The target is an Asp23/Gls24 family envelope stress response protein from Bacillota.

Target sequence: MEKALQFRSADVGTVHISDDVVGTIAGLAASEVAGVAGMSGVSLVEMLGKRNLSKGVKVTVGEKEAAVDLYVVLEYGFKIPEVALKVQENVRSAIETMTGLQVVEVNVYVQSVSVHEPKEEETRLR

Starting minibinder: SELPRLVAEAIELMKELKDADEDEREEVVEEILEVLDRIAELKEEIGERKQKRVFRFLRVLLDSIFEELGLEDSELAKRIKEFFERVESQ

Co-folded model of the target and the binder:
């Protein structure tokens, strides 16, 4: 799959949206969804400094479209199918809004379910 | 539309901010604020709802970077927060 790269990007004739930009958008959009505890093995800041070859987000970016694979950790007590659907919807919306790319698929892989930490319960913000 | 280019530019500048030395940070923050101003100017072109979504996204990224750097209470972080609070109140 061809990636949109701008490594020699003094070329102002075209703007290519890199896969790490799309991956960052995808990761944040997934994390916004209630029931998502986080991305597998990647913080949002770490995603900014790397290609999304790490475990949390895999992105394929074409000329006009994108495909995203998300590897998420969910919070205990949420309905997995409902959370996954909301992740798909929010990620598609975020990428299309911010990049103009057509999202052809968003695949959500639930890697694990986070059990309530031993500390005091911390309620998600609404 | 300029929005995709501006979003990409903002994210690239955020990567620079994360790696910047202390004496380079103010200049990088100024460049980020210039890009954010450019996005704010697109309000009529892209609509209020889309603009708010973009700013919410960028604010979360910047807050995460300042927290990672231990600078969440710095003057630079306050300037960024003041920008977002201003545009969100509109």

All structures and outcomes here are computed predictions, and none has been checked by experiment.

The first variant is I11V+R53H, with the starting design as the baseline. In binder helix 1, I11 rests against target V21; in helix 3, R53 hydrogen bonds to target N90 and touches A94. The thing to know about this pair is that it weakens the predicted interaction. V11 has no stable contact, H53 keeps only target A94, and the binder shifts, losing other helix 1 contacts. Both replacements may be too short to reach their partners.

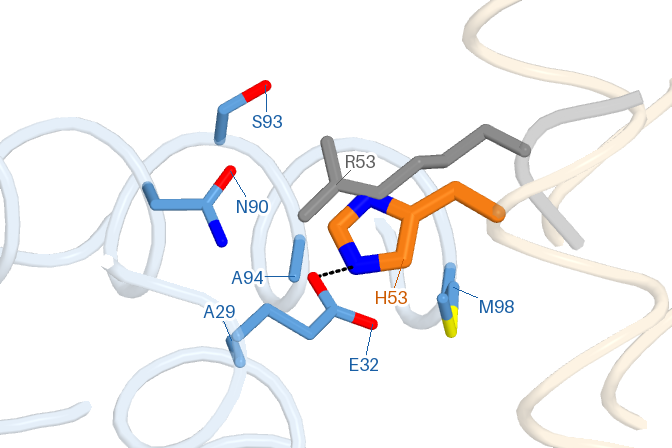
R53H near target N90 and A94, with the old side chain in gray, the new one in orange and target residues in blue. Dashes in these pictures mark polar contacts in a single prediction; a bond that most other predictions lack is treated as absent in the text.

P4V+R53K replaces the helix 1 proline lying against target T99 and the arginine bonded to target N90. This variant loses a great deal of predicted affinity. V4 touches target I17 as well as T99, and K53 bonds to target S93 instead. Losing the arginine's contacts or the proline's rigidity could matter, but the contacts hardly explain so large a drop.

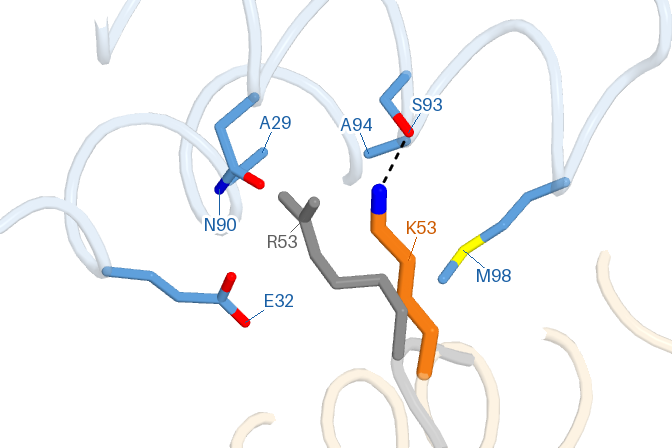
R53K beside target N90, S93 and A94.

In helix 3, R56L+V60P changes an arginine that forms a salt bridge with target E32 and a valine that sits on target L28. Carrying both, the binder is predicted to bind worse than the baseline. L56 finds no lasting partner, P60 only grazes target L44, and binder R53 lets go of target N90 and A94. Besides the missing salt bridge, a likely cause is proline disturbing the helix.

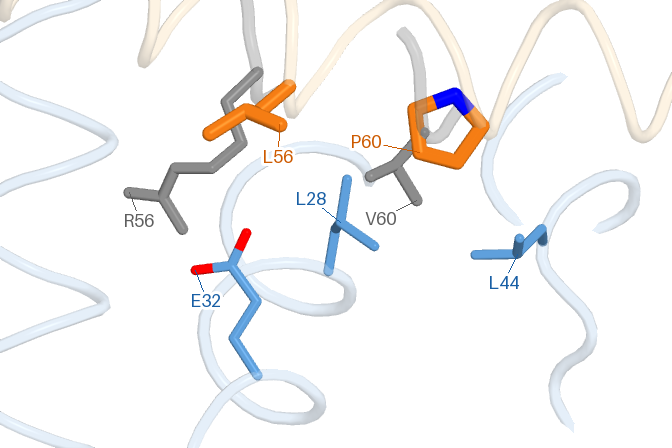
R56L+V60P with target L28, E32 and L44.

Next the binder is changed by F57E+L61V+I65T, all in helix 3. F57 covers target I25, L28 and M98, L61 meets target T24 and L28, and I65 touches target L48. What follows for modelled binding is severe impairment. E57 keeps target M98 but lies near the like charge of E32, while V61 and T65 make little or no contact. Repulsion and lost hydrophobic packing probably add up.

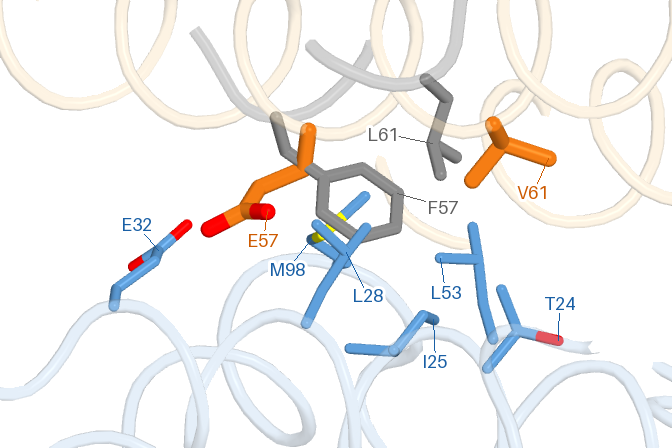
F57E+L61V among target T24, I25, L28, E32 and M98.

P4F+R53N returns to the proline on target T99 and the arginine on target N90 and A94. The main point is that the predicted interaction becomes much weaker. The binder cannot be placed reliably, so there are no new contacts to interpret. Phenylalanine may be too bulky, and asparagine is a poor helix former, but these are guesses.

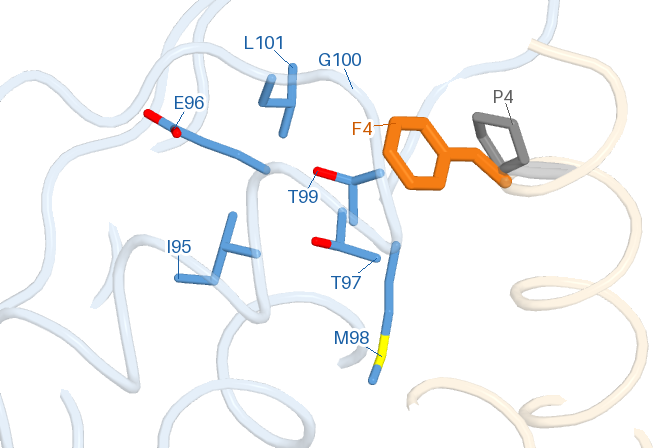
P4F, laid onto the earlier design's pose, near target T97, M98, T99 and G100.

I11P+F57R alters the binder's contact with target V21 and its aromatic cover over target I25, L28 and M98. The variant suffers a large loss of computed affinity, and no trustworthy binding arrangement emerges. Proline lacks the backbone NH that a helix needs, which makes I11P a suspect, although this pair cannot separate the two effects.

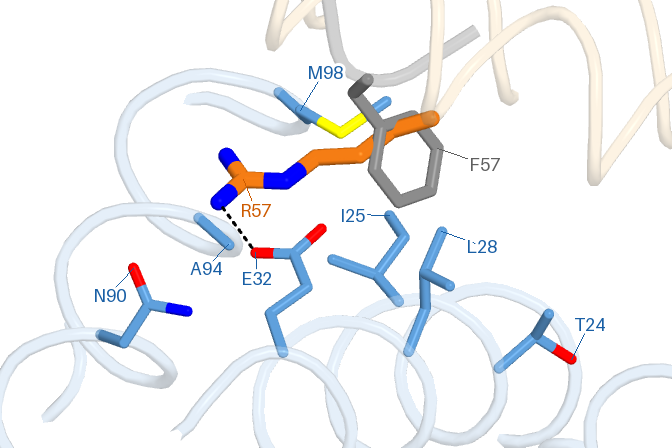
F57R with target I25, L28, E32 and M98.

With V54Q+E68K, the old helix 3 residues are a valine brushing target M98 and a glutamate lying against target V45. With these mutations, the binder is expected to bind less well than the baseline. Q54 now packs against target M98, and K68 still meets V45. The contacts leave the loss unexplained, though a polar amide beside methionine or the charge reversal could be responsible.

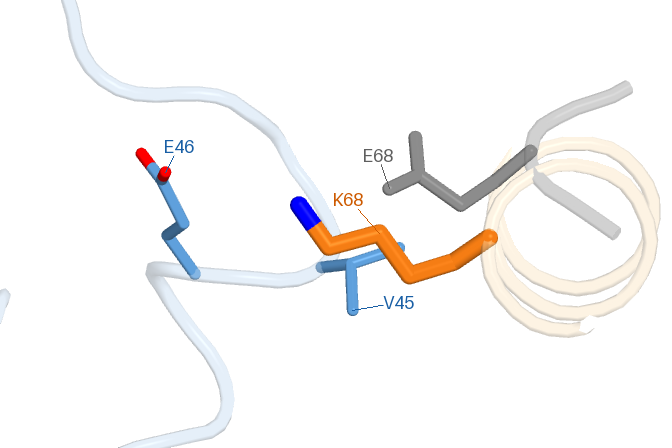
E68K next to target V45 and E46.

The binder then receives K15V+F57R. In helix 1, K15 forms a salt bridge with target D20 and touches L48, while F57 lies on target I25, L28 and M98. The result is enhanced predicted binding, and this becomes the baseline. Binder V15 contacts target L48 and G49. R57 stretches across target L28, A94 and M98, pairs with E32 and hydrogen bonds to N90, while binder R53 gives up its contacts with N90 and A94. Arginine plausibly fits because its stem can pack while its tip reaches polar partners. That also points toward I11P as the trouble in I11P+F57R.

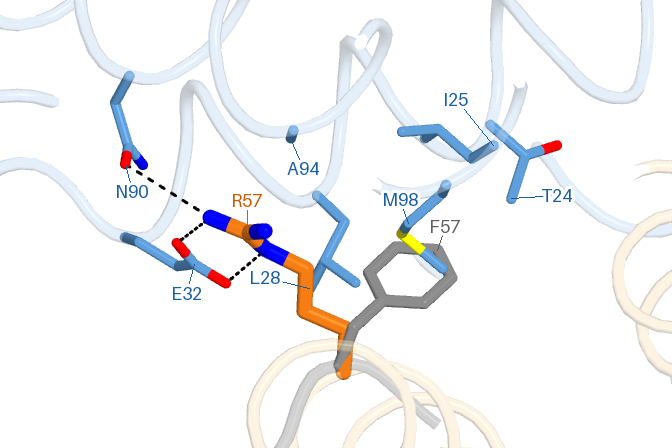
F57R among target L28, E32, N90, A94 and M98.

E12D+R53L involves two marginal contacts: E12 in helix 1 skims target V21, and R53 now only skims target T97. What matters is that the pair strengthens the modelled interaction, so both mutations join the baseline. D12 remains marginal, L53 has no consistent partner, and binder R57 loses its bond to target N90. The contacts don't account for the gain; perhaps removing a positive charge one turn from R57 helps.

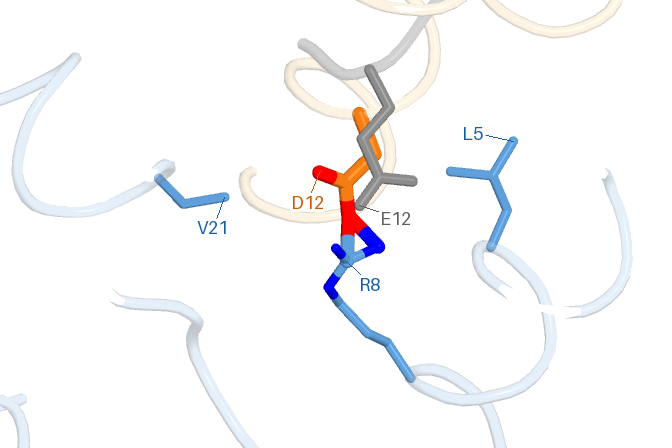
E12D near target L5, R8 and V21.

A8S+E45G+R57I changes a helix 1 alanine on target V21, a helix 2 glutamate with no regular target contact, and the arginine spanning target L28, E32, A94 and M98. Predicted affinity falls sharply in this variant. I57 touches target I25, L28 and M98, S8 only brushes target I17, and the binder shifts. The lost salt bridge may contribute, as may serine and glycine destabilizing their helices.

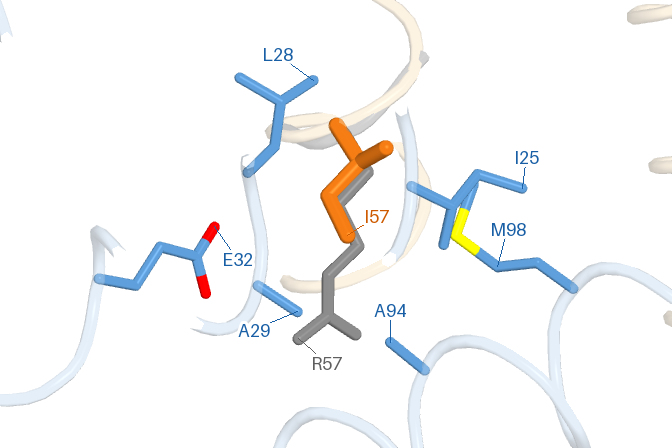
R57I, with the old binder laid onto the new pose, near target I25, L28, E32 and M98.

In E31K+V54I+L58R, only V54 starts with a firm contact, on target M98; E31 in helix 2 and L58 in helix 3 have none. Carrying all three, the binder is predicted to bind far worse than the baseline. Its placement is too uncertain to read contacts from. One possibility is that R58 brings charge into a hydrophobic stretch of the binding face.

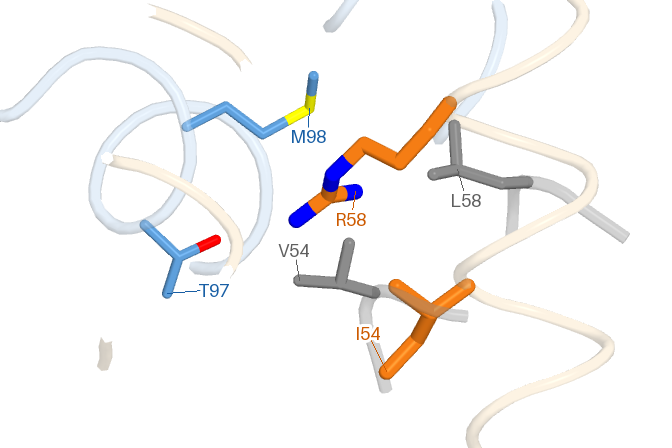
V54I+L58R beside target T97 and M98.

The next change is E16Q+K50S+I65V. Binder E16, in helix 1, has no stable target partner, K50 in helix 3 leans on target T97, and I65 on target L48. There is no net effect on computed binding, and the baseline stays. S50 loses its contact and V65 just grazes target V45 and L48, while binder R57 regains its bond to target N90. Either the lost contacts matter little or that bond offsets them.

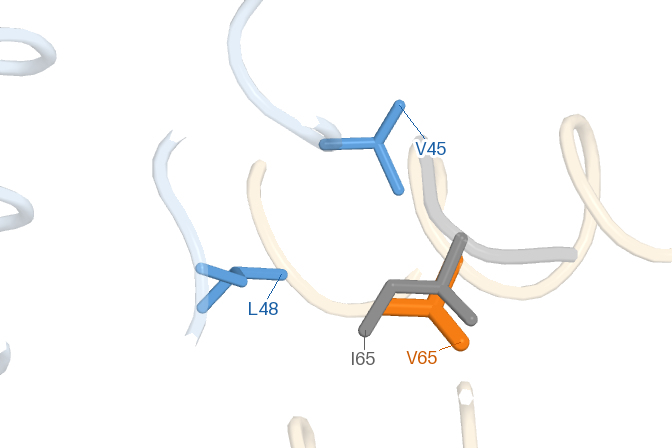
I65V with target V45 and L48.

E27R+V54P replaces a helix 2 glutamate outside the interface and the valine against target M98. The upshot is a much weaker predicted interaction. R27 stays out of contact and P54 still meets target M98, but binder K50 comes off target T97. Proline probably distorts this part of helix 3.

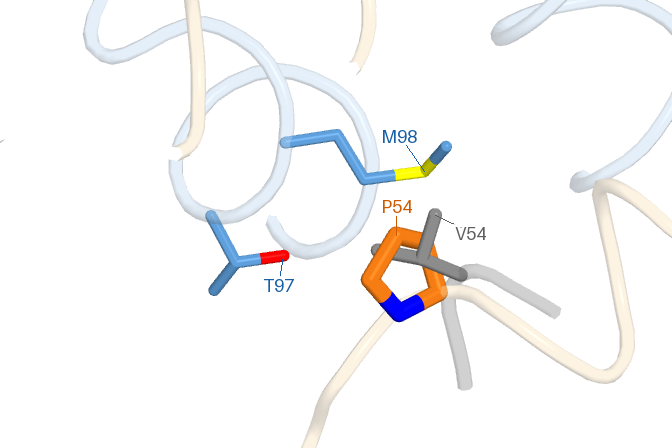
V54P next to target T97 and M98.

E16D+R56K preserves both charges, at a glutamate without a target partner and an arginine now only lightly touching target E32. The variant keeps its predicted affinity and is not carried forward. Neither new residue holds a contact, suggesting that these positions contribute little in this baseline.

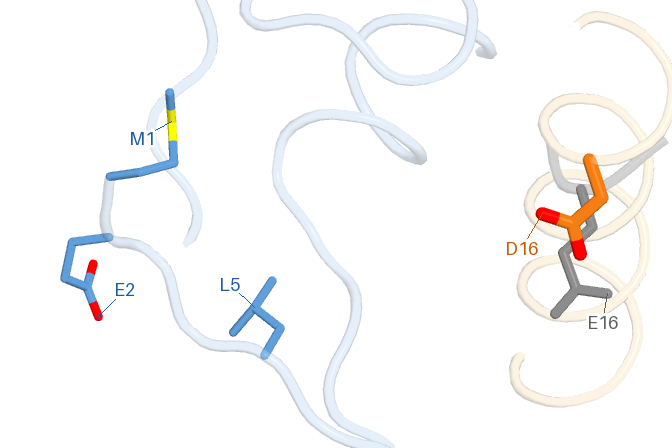
E16D near target M1, E2 and L5.

R57I+V60R+L61F reworks the middle of helix 3. R57 pairs with target E32 and covers L28, A94 and M98; V60 touches target L28, and L61 target T24 and L28. With this trio, the binder is predicted to bind better, and it becomes the baseline.

I57 sits on target L28, A29 and M98. R60 lies along target L28 and E32 and hydrogen bonds to both the side chain and backbone of S31. F61 keeps the leucine's partners and adds target L53. The binder shifts, bringing its own L53 onto target A94, T97 and M98, while helix 1 loses contacts with target V45 and L48. R57I also appeared in a much poorer variant, so context seems important: here R60 may take over the polar role, leaving I57 to cover the hydrophobic patch. No single mutation can be given the credit.

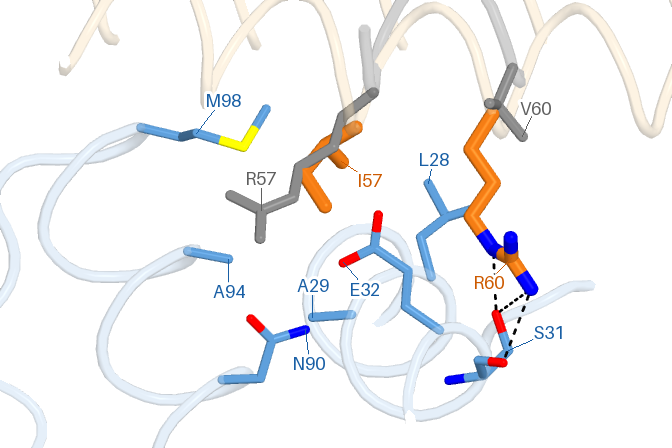
R57I+V60R among target L28, A29, S31, E32 and M98.

The binder is now altered by V28I+F84I, in helices 2 and 4, where neither residue engages the target. Modelled binding is essentially unchanged, so the baseline stands. Neither isoleucine makes a lasting target contact, and the fold presumably accommodates both.

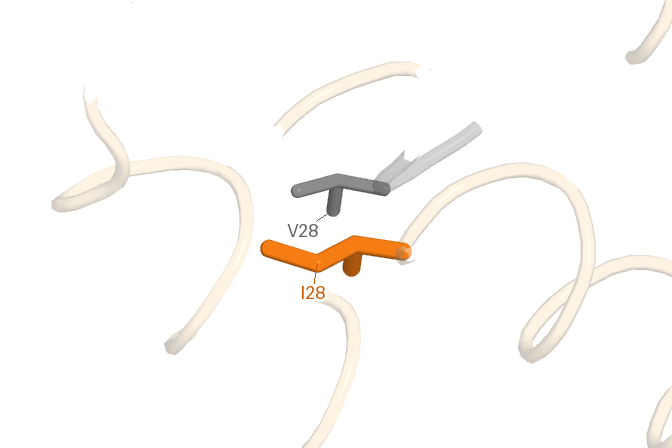
V28I on the binder, with no target residue close enough to draw.

A8S+E45G revisits the alanine on target V21 and the noncontacting helix 2 glutamate. This pair leaves the predicted interaction about where it was and is not kept. S8 lightly touches target I17 and V21, and G45 remains outside the interface. This hints that R57I drove the loss in A8S+E45G+R57I, though the baseline has changed since.

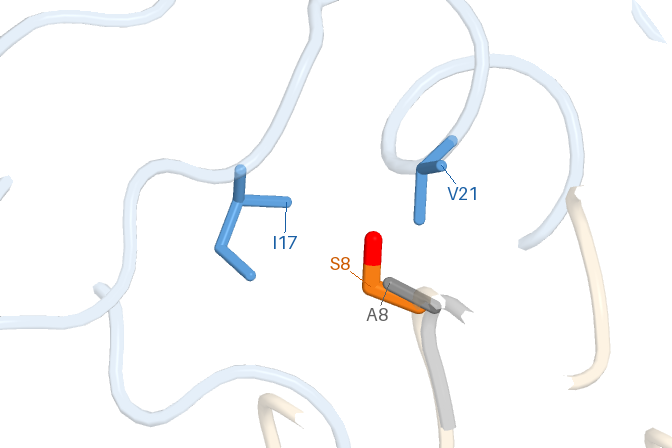
A8S beside target I17 and V21.

I57N+F61V+S64I replaces the isoleucine on target L28, A29 and M98, the phenylalanine on target T24, L28 and L53, and a helix 3 serine with no regular contact. This variant loses much of its predicted affinity. N57 retains only target M98, V61 moves to target L48, and I64 meets target L44 and V45. Binder R60 also loses its bond to the backbone of target S31. The new contacts apparently cannot make up for lost packing around target L28.

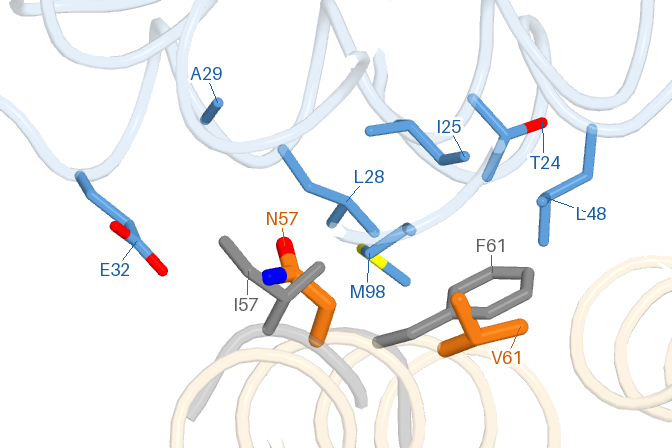
I57N+F61V with target T24, L28, A29, L48 and M98.

The best design overall carries E12D+K15V+R53L+R57I+V60R+L61F in the order of its history, which amounts to F57I at position 57 relative to the start. It is predicted to bind far better than the starting design, with a confidently modelled interface.

Final sequence: SELPRLVAEAIDLMVELKDADEDEREEVVEEILEVLDRIAELKEEIGERKQKLVFRILRRFLDSIFEELGLEDSELAKRIKEFFERVESQ

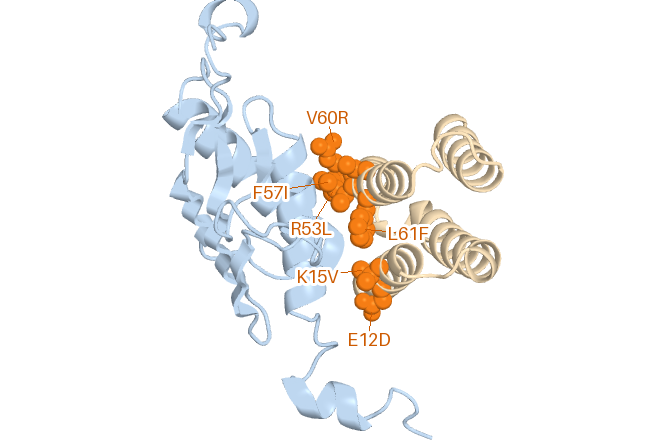
The whole final complex, with the target in pale blue, the binder in pale orange and side chains that differ from the start as orange spheres.

The predictions favor a binder that lays a hydrophobic face of helix 3 across target L28, A29, A94 and M98. That means leucine at binder positions 53 and 58, valine at 54, isoleucine at 57 and a large hydrophobic residue such as phenylalanine at 61. Helix 1 supports this with P4 on target T99, V7 on target M98, and A8 and I11 on target V21. At the polar edge, the predictions favor arginine reaching target S31 and E32, supplied in the final design by R60 and the R56 salt bridge. Arginine also serves at 57, and isoleucine there fares well only in the company of R60 and F61.

Since the mutations come in groups, the things to avoid are inferences: proline at binder positions 11, 54 or 60, negative charge near target E32, and small or short polar side chains at 57 and 61. Variants replacing P4 or V54 also fare poorly, whereas conservative changes away from the interface make little predicted difference.